Recognition of a Campylobacter DUF2442 protein by a nanobody

The target was a DUF2442 domain-containing protein from Campylobacter, and the sequence used may represent one domain of it. The modelled binding site spanned helices, strands and loops, with acidic side chains lying beside aromatic ones.

Target sequence: MFCKITSVKALENYTLLIGFDDGKKFIYDILSLCEKFEVFRDLKTIKGLFKQVKIEPKGYALSWNSSIDISADEIYFGDTTKFVGG

Starting nanobody (VHH) sequence: QVQLVESGGGLVQAGGSLRLSCAASRRIDEGYAVAWFRQAPGKEREFVAKIRWNIGFTTYGDSVKGRFTISRDKGKNTVYLQMDSLKPEDTAVYYCAAGETRISSTNPEIYEYWGQGTQVTVSS

This is the structural model for those sequences.
Amino acid sequence: MFCKITSVKALENYTLLIGFDDGKKFIYDILSLCEKFEVFRDLKTIKGLFKQVKIEPKGYALSWNSSIDISADEIYFGDTTKFVGG
Amino acid sequence: QVQLVESGGGLVQAGGSLRLSCAASRRIDEGYAVAWFRQAPGKEREFVAKIRWNIGFTTYGDSVKGRFTISRDKGKNTVYLQMDSLKPEDTAVYYCAAGETRISSTNPEIYEYWGQGTQVTVSS
Repeated sequence: MFCKITSVKALENYTLLIGFDDGKKFIYDILSLCEKFEVFRDLKTIKGLFKQVKIEPKGYALSWNSSIDISADEIYFGDTTKFVGG
Repeated sequence: QVQLVESGGGLVQAGGSLRLSCAASRRIDEGYAVAWFRQAPGKEREFVAKIRWNIGFTTYGDSVKGRFTISRDKGKNTVYLQMDSLKPEDTAVYYCAAGETRISSTNPEIYEYWGQGTQVTVSS
């Protein structure tokens, strides 16, 4: 079960570079989520918020604030997730 | 305390379809997700699909992506798993589980509530 996040980097155009404990790395498209789900819209509309992403304890999720998060499995198996290494 | 009850399992020919239901005994918390796991004899429990209760965001394991669809009906406190294009390797006991969205994932140990499971058997 390699579904723990070990690294995250906010990239341009609302994308993330995310590493997992199985050594795999992915590019994940947050912009699509902002367009589909209201809860993510603040990431586009609040200046600086997108870059404040952090890894939750134990690596099971990313969060930006108390209201905005995404879990490791939602990234790892996401429809817009692109494998880039590992 | 939430009780989850799965139904809809059975015997089906390869290529066929089944629809599983997971009924909750009370309202599922807005911050929860509901997931399906499955376990075949001699294997570890495998993540199948997850839906966030409030927003409907869905996630699928690689082995079922494109064939299975998870959905929910908030008014009935029920989650569904539509299983199409079934294969013999889909044979397993299917479990419904619920837990908080911030606590991912494919790890079954983090889910707080579990159903008793329903058997799905796919014959060749």

All structures and effects on binding described here came from computational prediction, not from experiment. Residues are numbered sequentially along each chain, without an antibody numbering scheme.

In the starting complex, K50 and R52 of the binder's CDR2 loop formed salt bridges within the target's acidic cluster of D69, D73 and E74. CDR2 also met a hydrophobic patch around target F37, CDR3 reached target Y60, D69, D73 and F77, and framework residues gathered around F77. Each candidate was made from, and compared with, the best design up to that point, called the parent sequence.

1. The first candidate carried I55V/T59D in CDR2, where I55 had rested against target F37 and T59 against target E74 and F77. It was predicted to bind far worse and was dropped. No reliable bound arrangement emerged. Valine may have covered F37 less well, or aspartate may have been repelled by E74, but the paired mutations could not be judged separately.

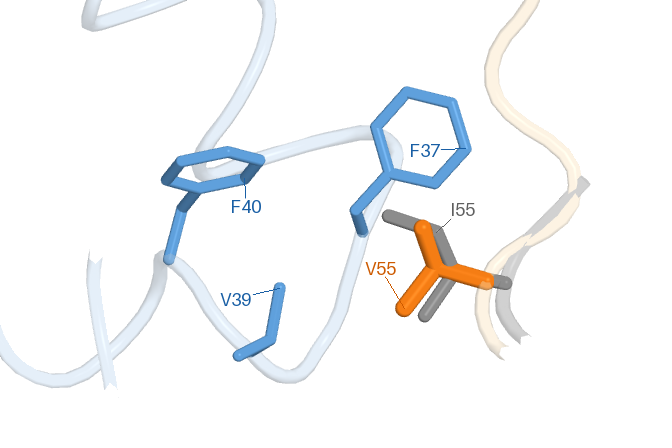
I55V laid onto the parent's pose near target F37, V39 and F40, with the old side chain gray, the new one orange and target residues blue. These views use one predicted model apiece and draw its polar contacts as dashes; the text counts only contacts that most of the models share.

2. K50R/I55L altered the same isoleucine together with K50, which had hydrogen-bonded to target S71 and formed salt bridges with D73 and E74. This candidate scored far below the parent sequence, and its placement on the target was uncertain. Both mutations preserved chemical character, which suggests that shape mattered at one or both positions.

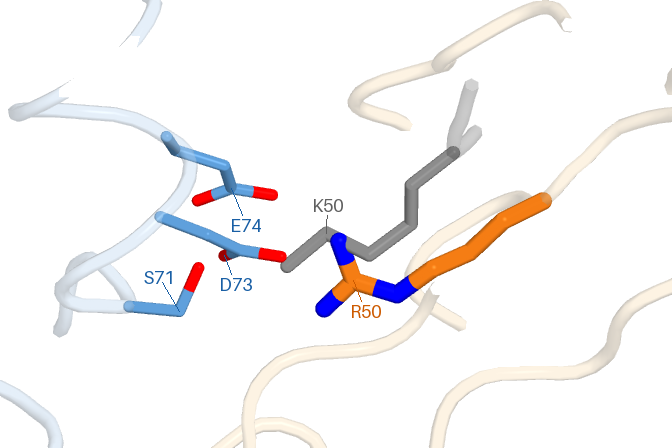
K50R beside target S71, D73 and E74.

3. F57M replaced a CDR2 ring that had lain against target L33, F37, I70 and E74. Computed binding went up, and the mutation entered the parent sequence. Methionine touched the same residues, so the contacts alone did not explain the gain. Its flexible chain may have fitted this largely hydrophobic surface more comfortably than a rigid ring.

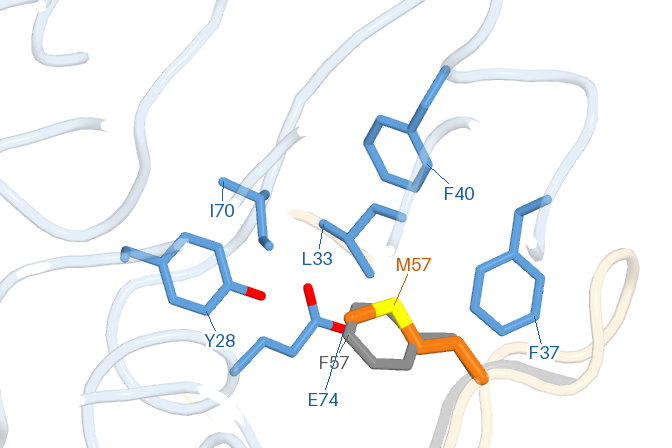
F57M among target L33, F37, F40, I70 and E74.

4. In CDR3, S104D changed a serine that had only grazed target Y60 and D73. The predicted effect was negative, and serine stayed. The aspartate made contact with target F2 and Y60 but brought its charge close to D73, where repulsion probably outweighed the added packing.

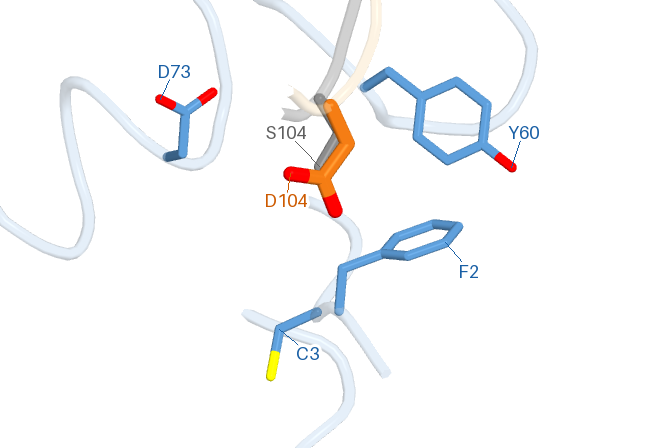
S104D near target F2, Y60 and D73.

5. T59R put a long, basic side chain in place of the CDR2 threonine next to target E74 and F77. The mutation was computed to be strongly unfavorable, and no dependable complex was obtained. Although a positive charge might seem suited to E74, there may have been too little room for arginine.

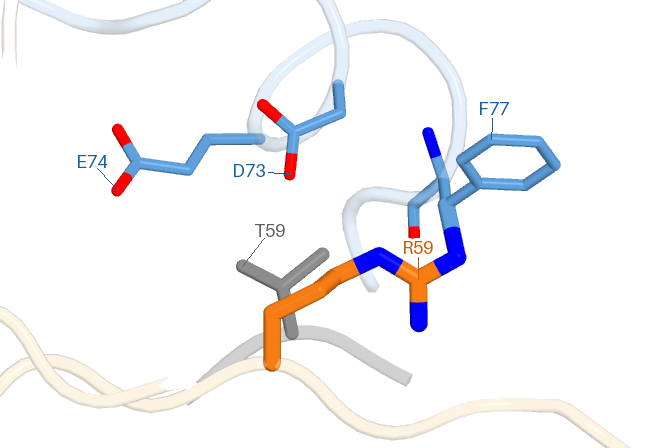
T59R with target D73, E74 and F77.

6. R102G removed a CDR3 side chain that had formed salt bridges with target E56 and D69. Computed binding went down sharply. Glycine made only faint contact with target A61 and D69. The loss of charge pairing and packing was the likely cause, perhaps compounded by a more flexible loop.

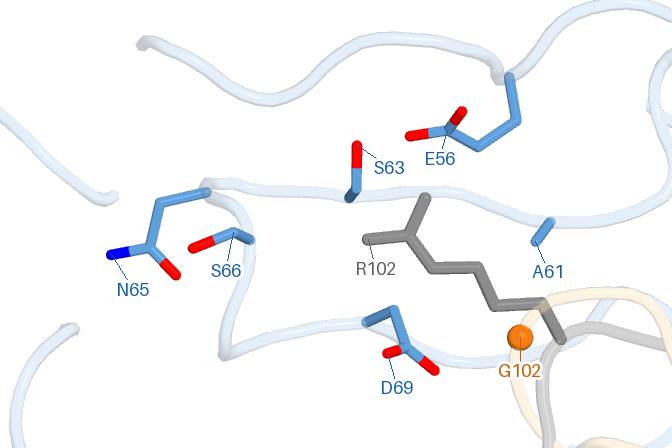
R102G near target E56, A61, S66 and D69.

7. I55K introduced a charge where the binder's isoleucine now touched target F37 and V39. The candidate was predicted to bind much worse and could not be positioned with confidence. Burying an ammonium group against nonpolar side chains would cost it its surrounding water, a plausible source of the penalty.

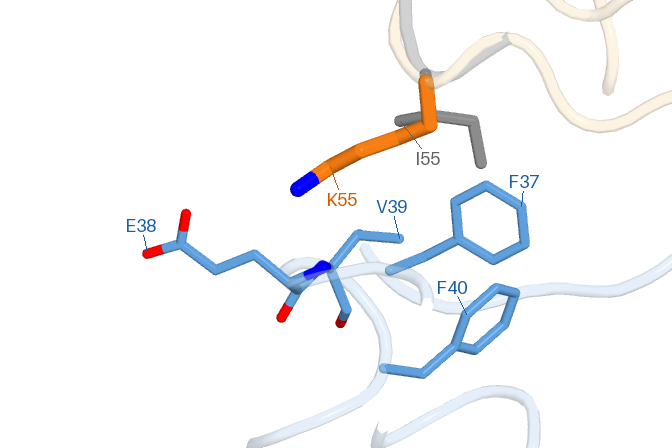
I55K laid onto the parent's pose beside target F37, E38, V39 and F40.

8. I55T exchanged that isoleucine, still against target F37 and V39, for a smaller, polar residue with similar branching. It scored below the parent sequence. Threonine kept the contact with F37 but no longer reached V39, while binder R52 and R102 gained packing against target E74 and S66, respectively. These additions apparently did not make up for the reduced hydrophobic cover.

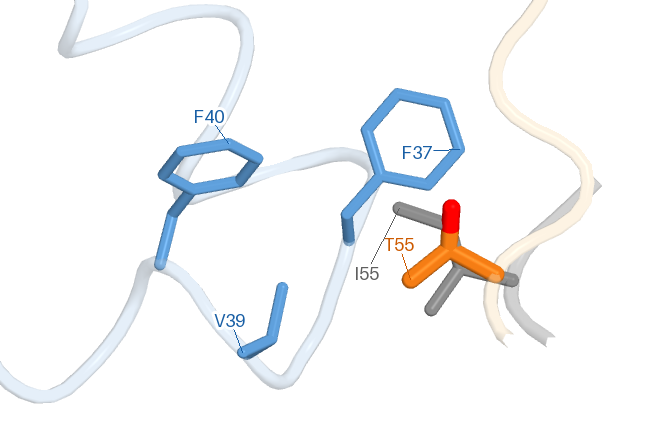
I55T beside target F37, V39 and F40.

9. The CDR3 mutation T101D affected a threonine in marginal contact with target D69 and S71. Its predicted effect was strongly negative. The binding geometry was left unresolved, but repulsion between the new carboxylate and D69 would be a reasonable explanation.

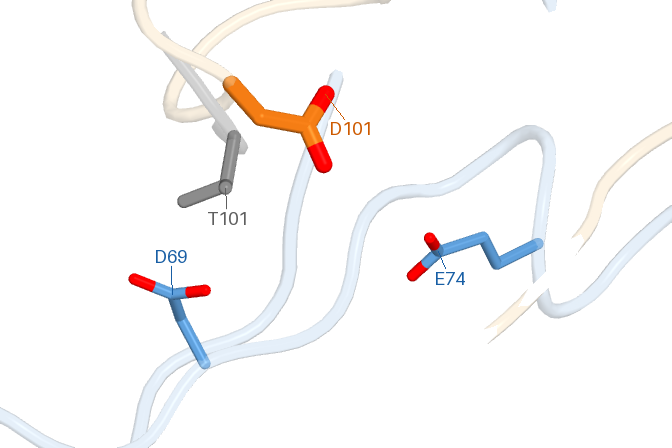
T101D near target D69 and E74.

10. R102L placed a hydrophobic side chain where the binder's arginine had paired with target E56 and D69. This was computed to be unfavorable. Leucine still lay against D69 but could form no salt bridges; elsewhere, binder I55 lost contact with target F37 and binder R52 gained packing against target E74. The penalty was milder than with glycine, suggesting that both bulk and charge contributed at position 102.

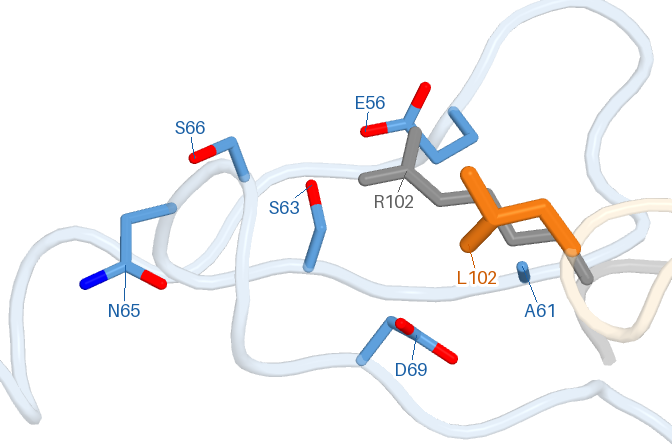
R102L near target E56, A61, S66 and D69.

11. G31K/T106F changed a CDR1 glycine with no persistent target contact and a CDR3 threonine that had touched target F77. The candidate was predicted to bind better, and both mutations were carried forward. K31 found no steady partner, whereas F106 nestled among target F2, C3, A72, D73, Y76 and F77. Binder T101 also gained a hydrogen bond to target D69, while binder R102 lost its salt bridge to that residue. Filling this partly aromatic pocket was a plausible source of the gain, although neither mutation was made alone.

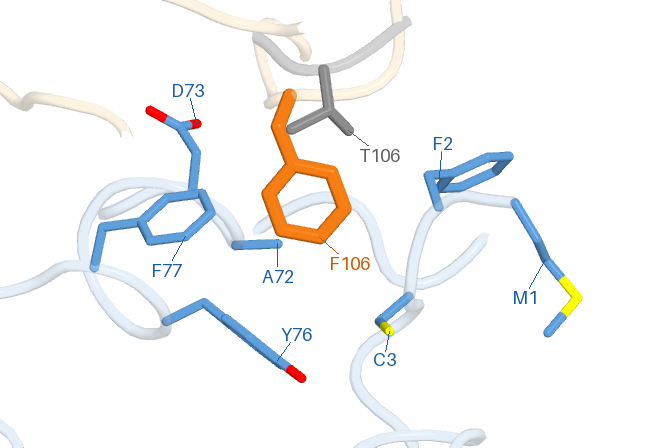
T106F among target F2, C3, A72, D73, Y76 and F77.

12. R52H/T101D altered two binder residues directed at target D69. R52 had bonded to its backbone and formed salt bridges with it and with E74, and T101 had hydrogen-bonded to it. The candidate scored far below the parent sequence and gave no trustworthy model of the complex. Removing a positive charge while adding a negative one probably suited the acidic cluster poorly.

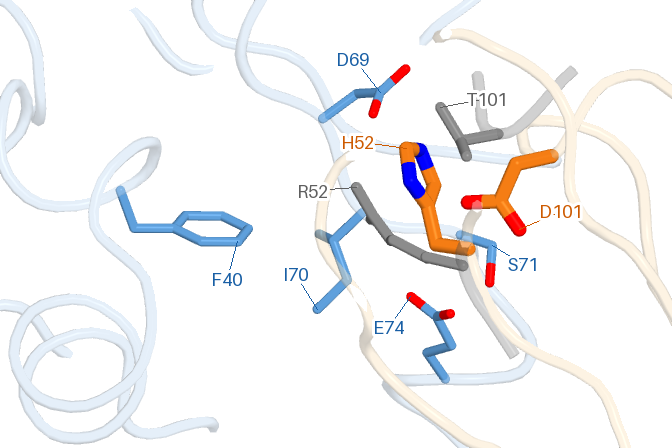
R52H/T101D around target D69, I70, S71 and E74.

13. T101R replaced the binder threonine hydrogen-bonded to target D69 with arginine. The predicted effect was positive, and this candidate became the parent sequence. R101 lay along D69 and formed a salt bridge with it, and binder R102 regained its own bridge there. Together with the result for aspartate, this pointed to a preference for positive charge at position 101.

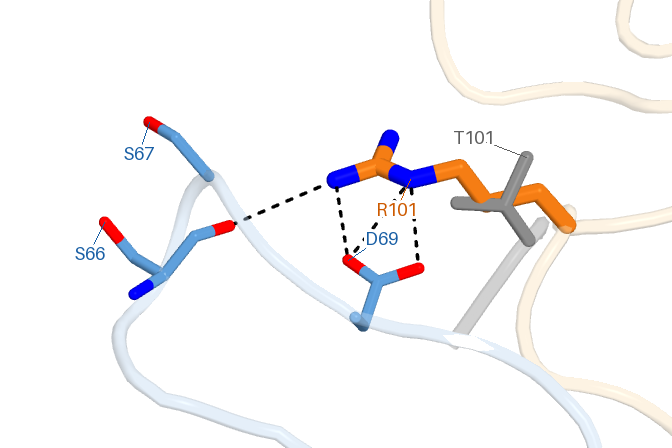
T101R beside target S66, S67 and D69.

14. F106R substituted arginine for the binder ring seated among target F2, C3, A72, D73, Y76 and F77. Computed binding went down, so phenylalanine was retained. Arginine touched only F77. The binder's framework residues F47, D62 and K65 lost their contacts with F77, although K65 gained a salt bridge to target D79. Despite the presence of D73, the pocket appeared to prefer a nonpolar ring to a charge.

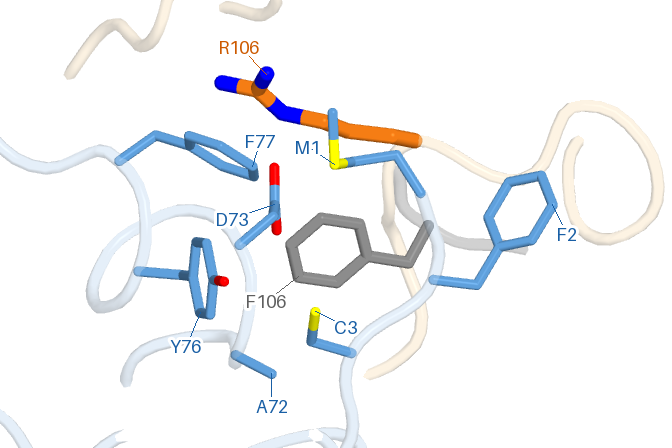
F106R among target F2, C3, A72, D73, Y76 and F77.

15. R52H was next made alone, at the CDR2 arginine that bridged target D69 and E74 and bonded to the D69 backbone. The candidate was predicted to bind far worse. Histidine touched and hydrogen-bonded to E74 but did not engage D69, and binder D62 lost contact with target F77. A shorter, mostly neutral side chain seemed unable to span the acidic pair.

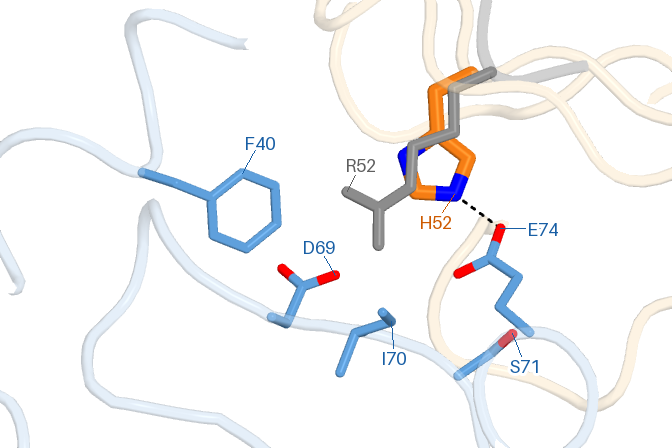
R52H with target D69, I70, S71 and E74.

16. R101F put an aromatic ring in place of the CDR3 arginine paired with target D69. It was computed to be highly unfavorable. Phenylalanine stayed against D69 without the salt bridge. Binder F47 and M57 lost contact with target F77 and F40, respectively, binder T59 traded target E74 for F77, and binder R52 gained packing against E74. Bulk alone was apparently no substitute for charge beside a carboxylate.

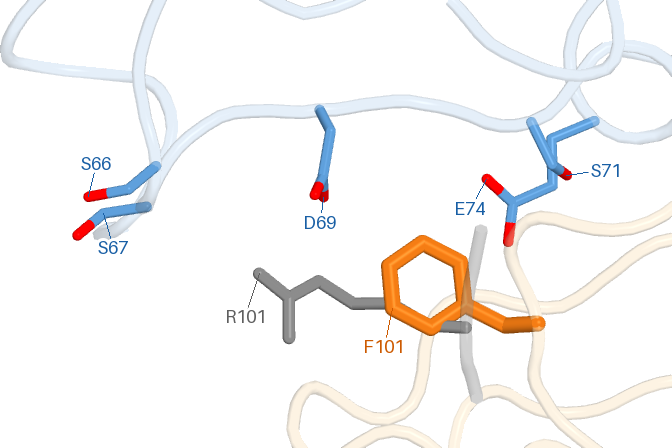
R101F near target S66, S67, D69 and E74.

17. R52K exchanged one basic residue for another at the binder position engaging target D69, its backbone and E74. The candidate scored far below the parent sequence, and arginine remained. Lysine kept all these interactions and added packing against E74, so the local contacts did not explain the result. Farther away, binder F47, M57 and I110 lost contact with target F77, F40 and Y60, respectively. Arginine's broad, planar tip may have held the nanobody in a better orientation.

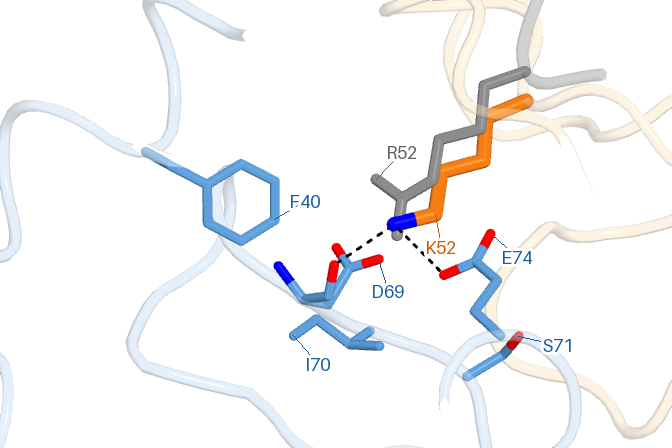
R52K with target D69, I70, S71 and E74.

18. S105A removed the hydroxyl from a CDR3 serine that had touched and hydrogen-bonded to target D73. Computed binding went up, and the mutation was kept. Alanine remained against D73 and hydrogen-bonded to it through the binder backbone, while binder N107 gained packing against target Y60. The hydroxyl was apparently dispensable, and a methyl group may have been easier to bury.

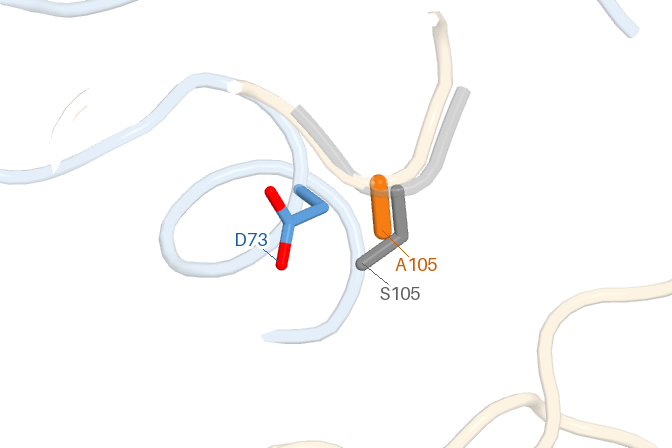
S105A beside target D73.

The best design was this last candidate, which carried G31K/F57M/T101R/S105A/T106F relative to the starting nanobody. It was predicted to bind far better than the start, and its interface was modelled with confidence.

Final sequence: QVQLVESGGGLVQAGGSLRLSCAASRRIDEKYAVAWFRQAPGKEREFVAKIRWNIGMTTYGDSVKGRFTISRDKGKNTVYLQMDSLKPEDTAVYYCAAGERRISAFNPEIYEYWGQGTQVTVSS

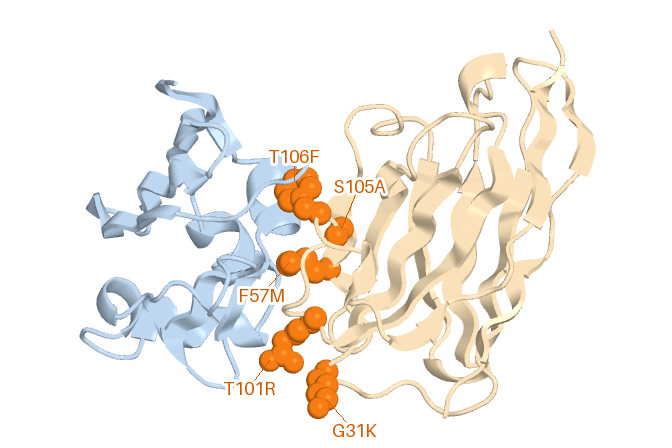
The whole final complex, with the target pale blue, the binder pale orange and the side chains that differ from the start shown as orange spheres.

Overall, the predictions favored a binder that met the target's acidic residues with well-placed positive charges. In the final model, binder K50 paired with target D73 and E74, R52 with D69 and E74, R101 with D69, and R102 with E56. Arginine was preferred to every alternative tried at binder positions 52, 101 and 102, including lysine at 52.

Around these charges, the predictions favored nonpolar side chains on the binder: isoleucine at 55 against target F37 and V39, methionine at 57 against target L33, F37 and F40, and a small alanine at 105. Phenylalanine at 106 suited the pocket bordered by target Y76 and F77. The binder's framework supplied further contact with F77, and its S104, N107 and I110 lay against target Y60.

The changes to avoid, as modelled, were acidic residues at binder positions 101 and 104, polar or charged residues at 55, and arginine at 59 or 106. Positive charge appeared to help only where it could reach a carboxylate without disturbing the packing around it.